Designing a nanobody against a helical HPt domain

A helical surface that mixes leucines with charged side chains poses a chemical problem. Burying nonpolar groups is favorable, but any polar group buried alongside them loses its water and needs a new partner. Our target, an HPt domain-containing protein from Verrucomicrobiota, presents such a surface, and our binder is a 120-residue nanobody.

Target sequence: MTTQPPTAELADLAEGLGHENVRTLVRTFLRDFPQSLIELASGDRRTQHRQAHSLKSNTRLIGMHELSARLALLEDRLAEEKGGDLTSQEFAAIEAEFAAVAAVLQEFARE

Starting nanobody: QVQLQESGGGSVQAGGSLRLSCVASGSDSSILLTDWYRQAPGKQRELVAGISLVGRTTYGDFVKGRFTISRDNAKNTVYLQMDSLKPEDTAVYYCAAIVLGGGGRVDEYWGHGTQVTVSS

Predicted structure:
Amino acid sequence: MTTQPPTAELADLAEGLGHENVRTLVRTFLRDFPQSLIELASGDRRTQHRQAHSLKSNTRLIGMHELSARLALLEDRLAEEKGGDLTSQEFAAIEAEFAAVAAVLQEFARE
Amino acid sequence: QVQLQESGGGSVQAGGSLRLSCVASGSDSSILLTDWYRQAPGKQRELVAGISLVGRTTYGDFVKGRFTISRDNAKNTVYLQMDSLKPEDTAVYYCAAIVLGGGGRVDEYWGHGTQVTVSS
């Protein structure tokens, strides 16, 4: 079975923490991310801002840079009182980007 | 819990240098990533530099080689060496850390910030 980390960030973590600890971190991320999206979609503005910030930081840590950049733009807009709300189109884009990388992450975390 | 304390801020003239320090204390939790951010009045915080668990570094595009992030594990300290400072570098600089928590989760901690002022 391949155990190669799919991102440079995950490879760094595997070098520092060991592969099994990093697989656990990725499994937890994969398990928790869909629920965090539900809270992002259904929370009030303050909750949405906190979730966007948290998701941005987690995706940055594991090297999901395109998704992290999308979440950073959303976070910035949600910090402004007159910024627009999260749209269904934006939410769908976040979901799609998560799905596109989830299979690669799941294969790494399979062990 | 991890606690972060920044120091080393101050006032300098354009072209000058400062060295910021971020000292981590608290639990023995593994720090996975340490970042420096800055926030100027009326602007959003922006990433300046980051250093990973194994020492891999990243920099914001505006840095253009002027700043260097480094770490001294014996002192639990991350440094930001800032050279060739410009007035637009004036901001409060914050240290942030992503720390391994229980069950494969991570926690994020922030310092209180240190002011950097660069005069022309």
């Amino acid at each position: 079975m391949t155990t190669q980390p799919p991102t440079a960030e995950l490879a760094d973590l595997a070098e520092g923490l060991g592969h099994e600890n990093v697989r656990t971190l990725v499994r937890t991320f994969l398990r928790d991310f869909p629920q965090s999206l539900i809270e992002l979609a259904s929370g009030d503005r303050r909750t949405q801002h906190r979730q966007a910030h948290s998701l941005k930081s987690n995706t940055r840590l594991i090297g999901m840079h395109e998704l992290s950049a999308r979440l950073a733009l959303l976070e910035d807009r949600l910090a402004e009182e007159k910024g627009g709300d999260l749209t269904s189109q934006e939410f769908a884009a976040i979901e799609a980007e998560f799905a596109a990388v989830a299979a690669v992450l799941q294969e790494f975390a399979r062990e | 819990q991890v606690q972060l304390q920044e120091s080393g801020g101050g006032s300098v003239q354009a072209g000058g240098s400062l060295r910021l320090s971020c000292v981590a204390s608290g639990s023995d939790s593994s720090i996975l990533l340490t970042d420096w951010y800055r926030q100027a009045p009326g602007k959003q915080r922006e990433l300046v530099a980051g250093i990973s668990l194994v020492g891999r570094t990243t920099y914001g595009d505006f840095v253009k080689g002027r700043f260097t992030i480094s770490r001294d594990n014996a002192k639990n300290t991350v440094y930001l060496q800032m050279d060739s400072l410009k007035p637009e570098d004036t901001a409060v600089y914050y240290c942030a850390a992503i720390v391994l928590g229980g069950g494969g989760r991570v926690d994020e901690y922030w310092g209180h910030g240190t002011q950097v002022t660069v005069s022309s």

All structures here are generated by a model, and all binding effects are predicted from them rather than measured. Numbering is sequential along each chain, not by an antibody scheme. Mutations are always in the binder, and target residues are labelled as such. Each variant is made from, and compared with, the template, meaning the best design so far.

1. R56H/R105N. In CDR2, R56 forms salt bridges with target E9 and D12; in CDR3, R105 pairs with target D32. Predicted binding remains comparable, and the template stays. H56 hydrogen-bonds to target E9, while N105 only grazes target T28 and R31. Framework Y37 gains a hydrogen bond to target H53, but L32 loses target L13 and L17. Gains and losses may cancel, and the salt bridges appear dispensable.

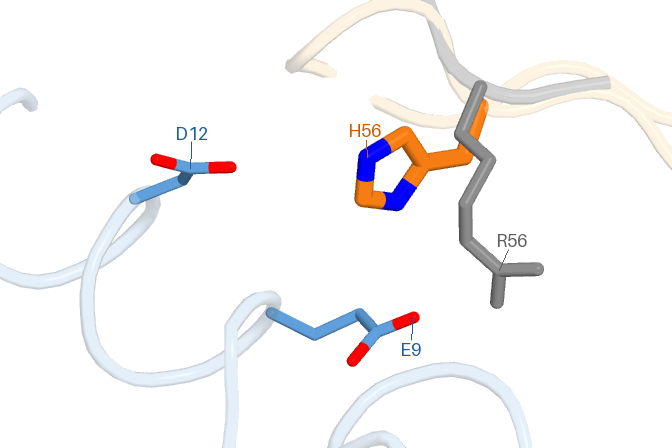
R56H near target E9 and D12, with the old binder laid onto the new pose, the old side chain gray, the new one orange and target residues blue. Dashes in these pictures mark polar contacts in a single prediction; the text goes by what most predictions agree on, which may be fewer bonds.

2. L32H/D35Q/S52T/R105K. In CDR1, L32 nestles against target L13, L17 and L61, and D35 pairs with target R60. S52 skims target D12, and R105 pairs with target D32. These mutations make for a far worse predicted binder. No reliable pose emerges, but a polar histidine among leucines and the loss of R60's counter-charge are both plausible costs.

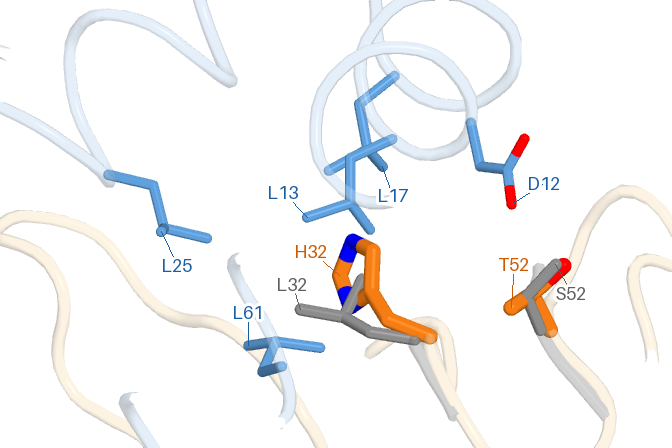
L32H/S52T laid onto the template's pose, with target D12, L13, L17 and L61.

3. D35N/G104R. D35 offers its carboxylate to target R60, while G104 lies just within reach of target T24, L25 and T28. Swapping these in is expected to leave a much weaker binder, and the model cannot place it with confidence. Asparagine keeps aspartate's shape without its charge, and arginine may crowd the helix; either could be responsible.

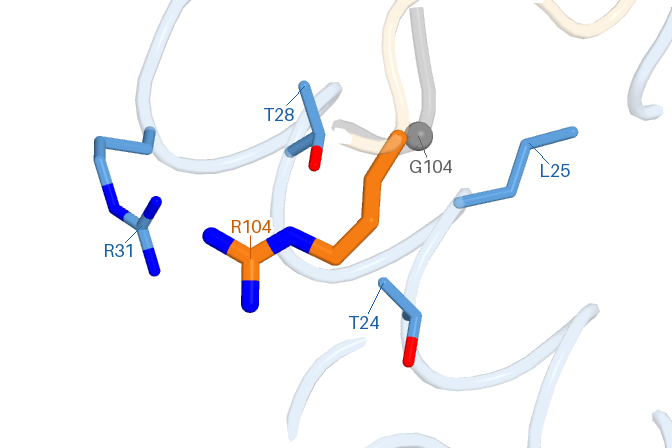
G104R beside target T24, L25, T28 and R31.

4. S52V/V54A. S52 brushes target D12, and V54 rests on target D12 and E15. The variant is predicted to associate less readily than the template. V52 now meets target D12 and A54 keeps its neighbors, but T58 loses its hydrogen bond to target R60 and L100 leaves target L17. Small CDR2 changes may shift the whole binder.

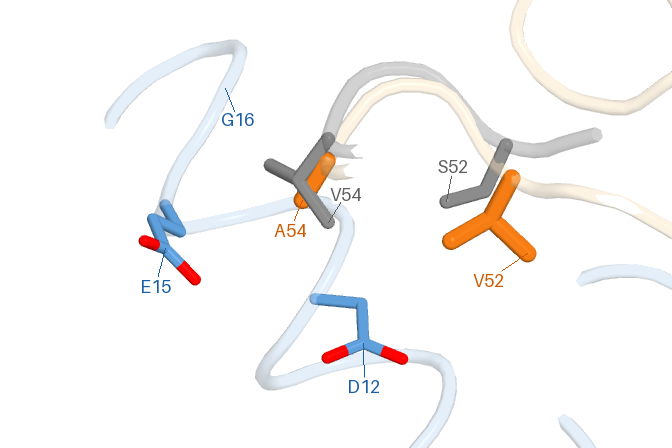
S52V/V54A with target D12, E15 and G16.

5. S52A/L53I/V54D/E108L. S52 and V54 face target D12, with V54 also on target E15. L53 covers target G16 and L17, and E108 in CDR3 hydrogen-bonds to target H53. For predicted binding, the set is strongly detrimental, leaving no trustworthy pose. Aspartate at 54 would face acidic residues, and leucine at 108 cannot hydrogen-bond through its side chain.

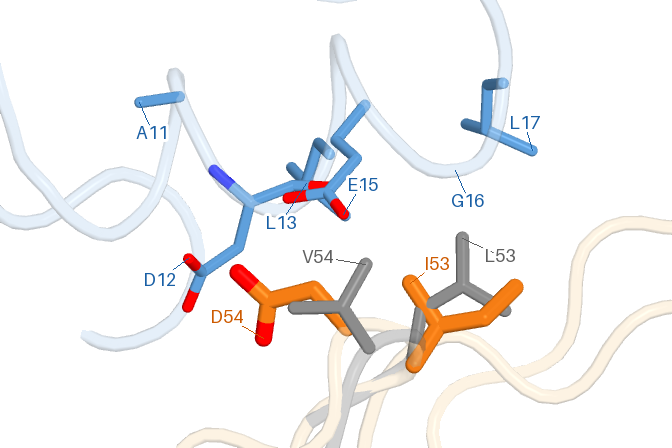
L53I/V54D laid onto the template's pose, with target D12, E15, G16 and L17.

6. L100F/G104S. In CDR3, L100 lies against target L17, and G104 sits loosely by target T24, L25 and T28. The computed verdict is a loss. F100 moves to target N21 and L25, and S104 hydrogen-bonds to target T28. However, G103 loses its backbone bond to that threonine, and R105 its salt bridge. The new contacts seem to displace old ones rather than add to them.

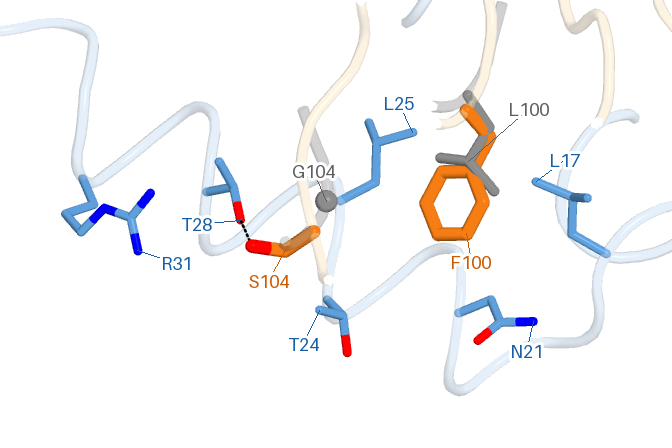
L100F/G104S with target L17, N21, L25 and T28.

7. D35N/E108P. These acidic residues engage target R60 and H53, respectively. Predicted binding deteriorates sharply, and no dependable complex results. Both charges are gone, and proline also constrains the backbone. This is the second collapse involving D35N, though each has another possible cause.

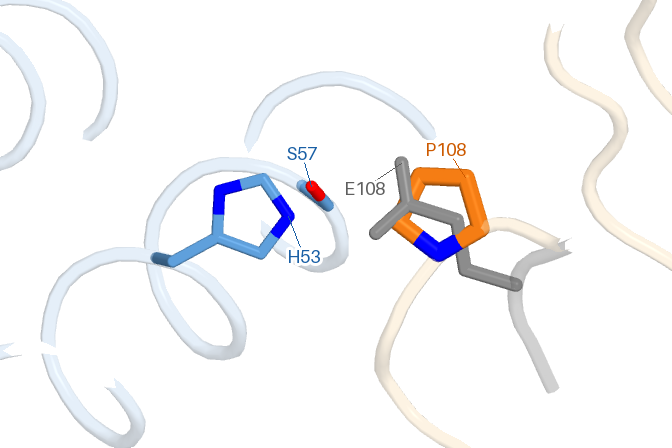
E108P laid onto the template's pose, with target H53 and S57.

8. T58F/R105N. T58 in CDR2 hydrogen-bonds to target R60, and R105 pairs with target D32. The pair makes for a better predicted binder and becomes the template. F58 lies against target R60, while N105 makes only glancing contact. Framework Y37 and Q44 pick up target H53 and A79. Aromatic rings suit arginine's flat, charged end, and R105N brought no net gain in variant 1, so F58 is the likelier contributor, though it is not tested alone.

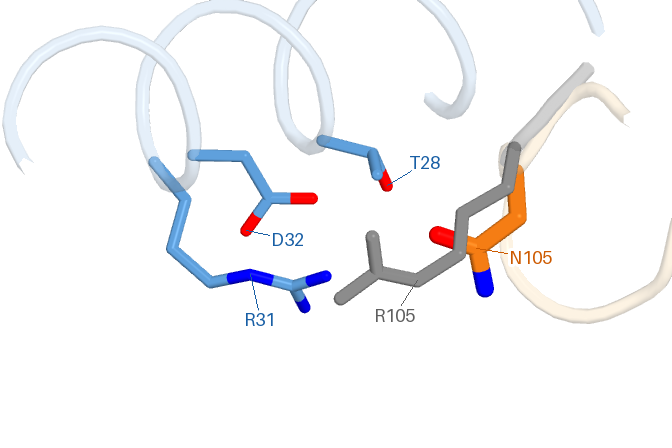
R105N near target T28, R31 and D32.

9. R56N/E108K. R56 pairs with target D12, and E108 bonds to target H53. This swap is expected to leave a much weaker binder, with no convincing pose. Since variant 1 tolerates losing R56, suspicion falls on the charge reversal at 108, although asparagine need not behave like histidine at 56.

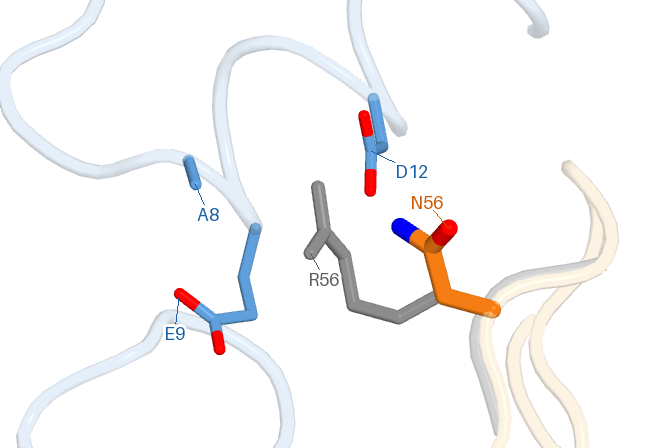
R56N laid onto the template's pose, with target A8, E9 and D12.

10. L33T/L53I/G103D/E108V. L33 in CDR1 touches target L61, and L53 spans target L13, G16 and L17. The G103 backbone bonds to target T28, and E108 to target H53. The variant is predicted to associate far less readily, and its placement is uncertain. With nonpolar packing and hydrogen bonding disturbed together, no single cause stands out.

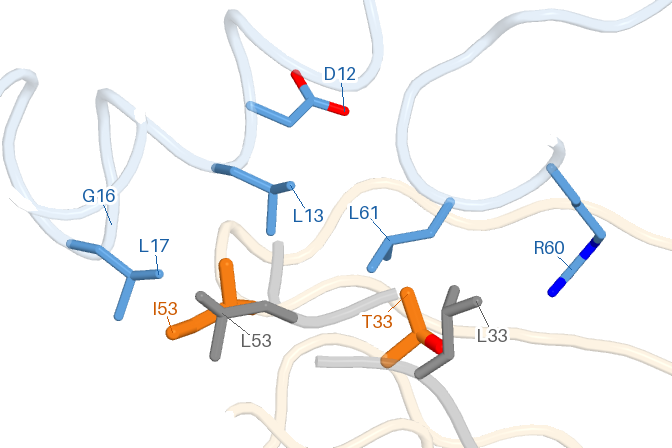
L33T/L53I with target L13, G16, L17, R60 and L61.

11. L33Y/R56E/F58S/G104R. L33 meets target L61, R56 pairs with target D12, F58 leans on target R60, and G104 skims the helix around target T28. The combination is computed to be highly detrimental, with no reliable pose. Glutamate would probably repel target D12, serine gives up the ring, and tyrosine and arginine may be too bulky.

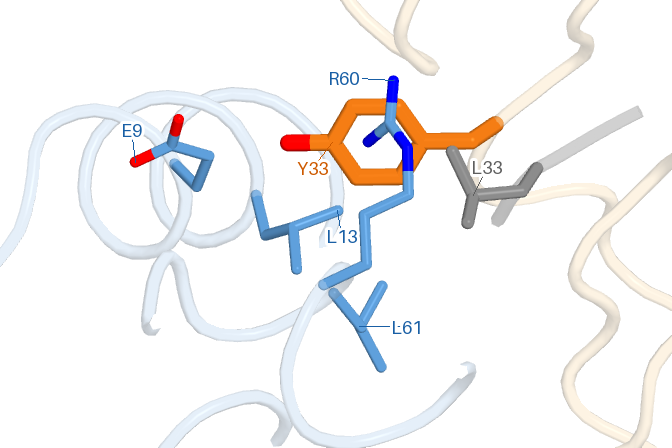
L33Y with target E9, L13, R60 and L61.

12. L32T/L33V/F58W/L100F. L32 contacts target L13, L17 and L61, and L33 shares that last leucine. F58 sits on target R60, and L100 on target L17. The predicted verdict is a loss. T32 retains only target L13, V33 scarcely reaches target L61, and E108 and Y37 lose their contacts with target H53. W58 stays on target R60 and F100 adds target N21 and L25, but this apparently cannot offset the thinner CDR1 packing.

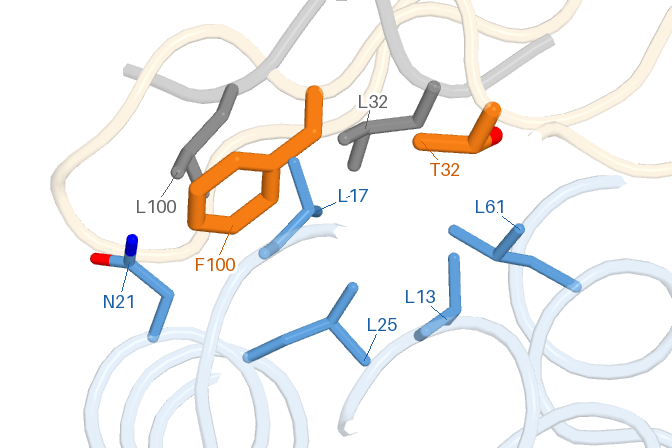
L32T/L100F with target L13, L17, N21, L25 and L61.

13. L53M/V106M. L53 covers target L13, G16 and L17, while V106 in CDR3 falls just short of firm contact with target L25, N58 and L61. Predicted binding improves, and this becomes the template. M53 keeps the same partners, and M106 packs against target L25, F29, N58 and L61. A longer, flexible side chain probably fills space that valine leaves empty, although the two mutations are not separated.

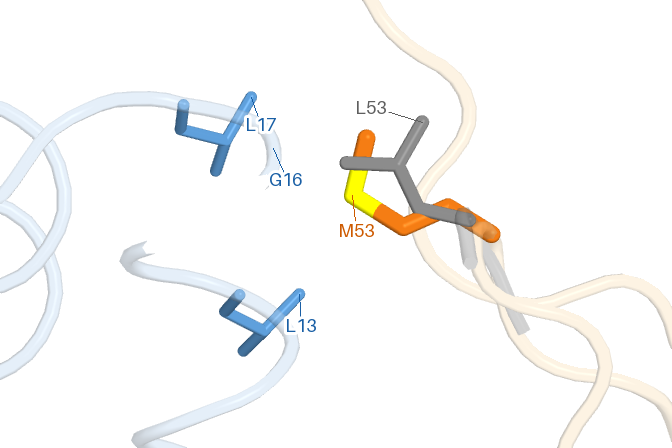
L53M against target L13, G16 and L17.

14. L32V/L100M/G104S/E108Q. L32 sits among target L13, L17 and L61, and L100 on target L17 and L25. G104 is near target T28, and E108 bonds to target H53. These make for a far worse predicted binder that the model cannot confidently dock. Each change looks mild, but shortening L32 and neutralizing E108 may weaken both the nonpolar and polar parts of the interface.

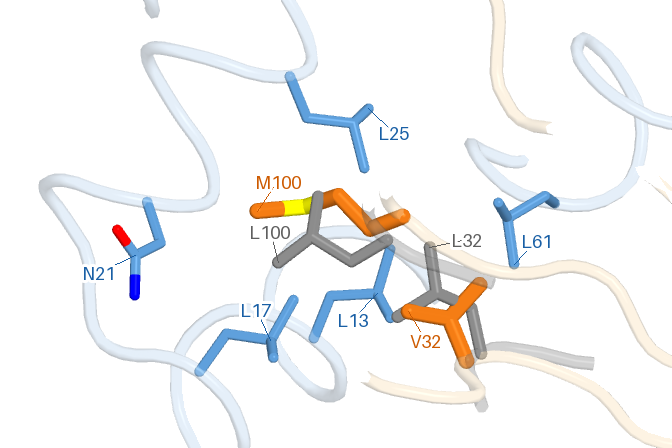
L32V/L100M laid onto the template's pose, with target L13, L17, L25 and L61.

15. L33D/I98D. L33 rests on target L61, and I98 in CDR3 on target S57. Swapping in the aspartates is expected to leave a much weaker binder. D33 does form a salt bridge with target R60, but D98 hardly reaches that arginine, the old packing disappears, and M106 loses target F29. The new ion pair probably cannot repay the cost of stripping water from carboxylates in nonpolar positions.

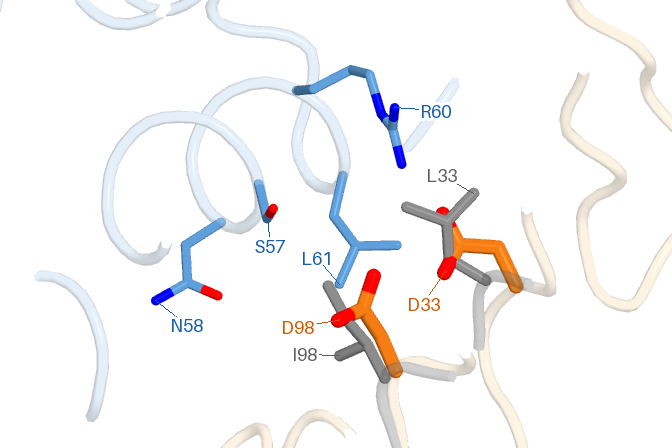
L33D/I98D with target S57, N58, R60 and L61.

16. S52N/R56H/T57A/G101K. R56 touches target E9 and pairs with target D12; S52, T57 and G101 have no consistent target contact. The variant is predicted to associate more readily and becomes the template. N52 and H56 both hydrogen-bond to target D12, and framework L47 meets target R60, although M106 loses target F29 and Q44 loses a hydrogen bond. A57 and K101 make no lasting contact. The hydrogen bonds around target D12 are a plausible source of the gain, but no mutation is isolated.

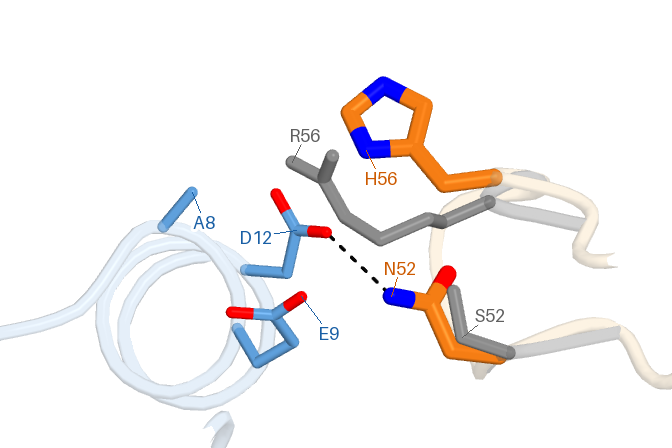
S52N/R56H near target A8, E9 and D12.

The best design overall is variant 16, which also carries the mutations of variants 8 and 13. It is predicted to bind far better than the start, with a confidently modelled interface.

Final nanobody: QVQLQESGGGSVQAGGSLRLSCVASGSDSSILLTDWYRQAPGKQRELVAGINMVGHAFYGDFVKGRFTISRDNAKNTVYLQMDSLKPEDTAVYYCAAIVLKGGGNMDEYWGHGTQVTVSS

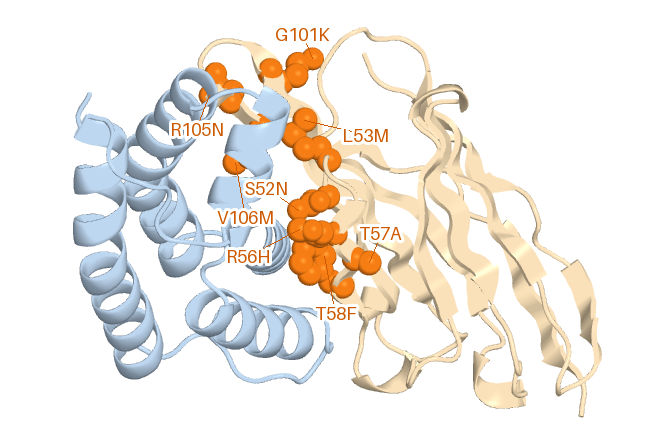
The final complex, with the target pale blue, the binder pale orange and side chains that differ from the start as orange spheres.

What does this target want? The predictions favor nonpolar cover for its leucines L13, L17, L25 and L61, supplied by binder L32, L33, M53, L100 and M106, with I98 and V54 packing nearby. Around these, they favor matched polar partners: binder D35 for target R60, E108 for target H53, N52 and H56 for target D12, and the G103 backbone for target T28. The framework helps through Y37 and W110 on target H53, L47 on target R60, and R45 paired with target E75. Binder F58 arrives with a gain, though it is not among the final model's main contacts, and the original arginines at 56 and 105 are unnecessary.

The predictions argue against shortening or adding charge to binder L32, L33 and I98, putting acids opposite target D12 and E15, and replacing binder D35, L100, G104 or E108. Because every variant changes several residues, these are patterns rather than proven single-residue effects.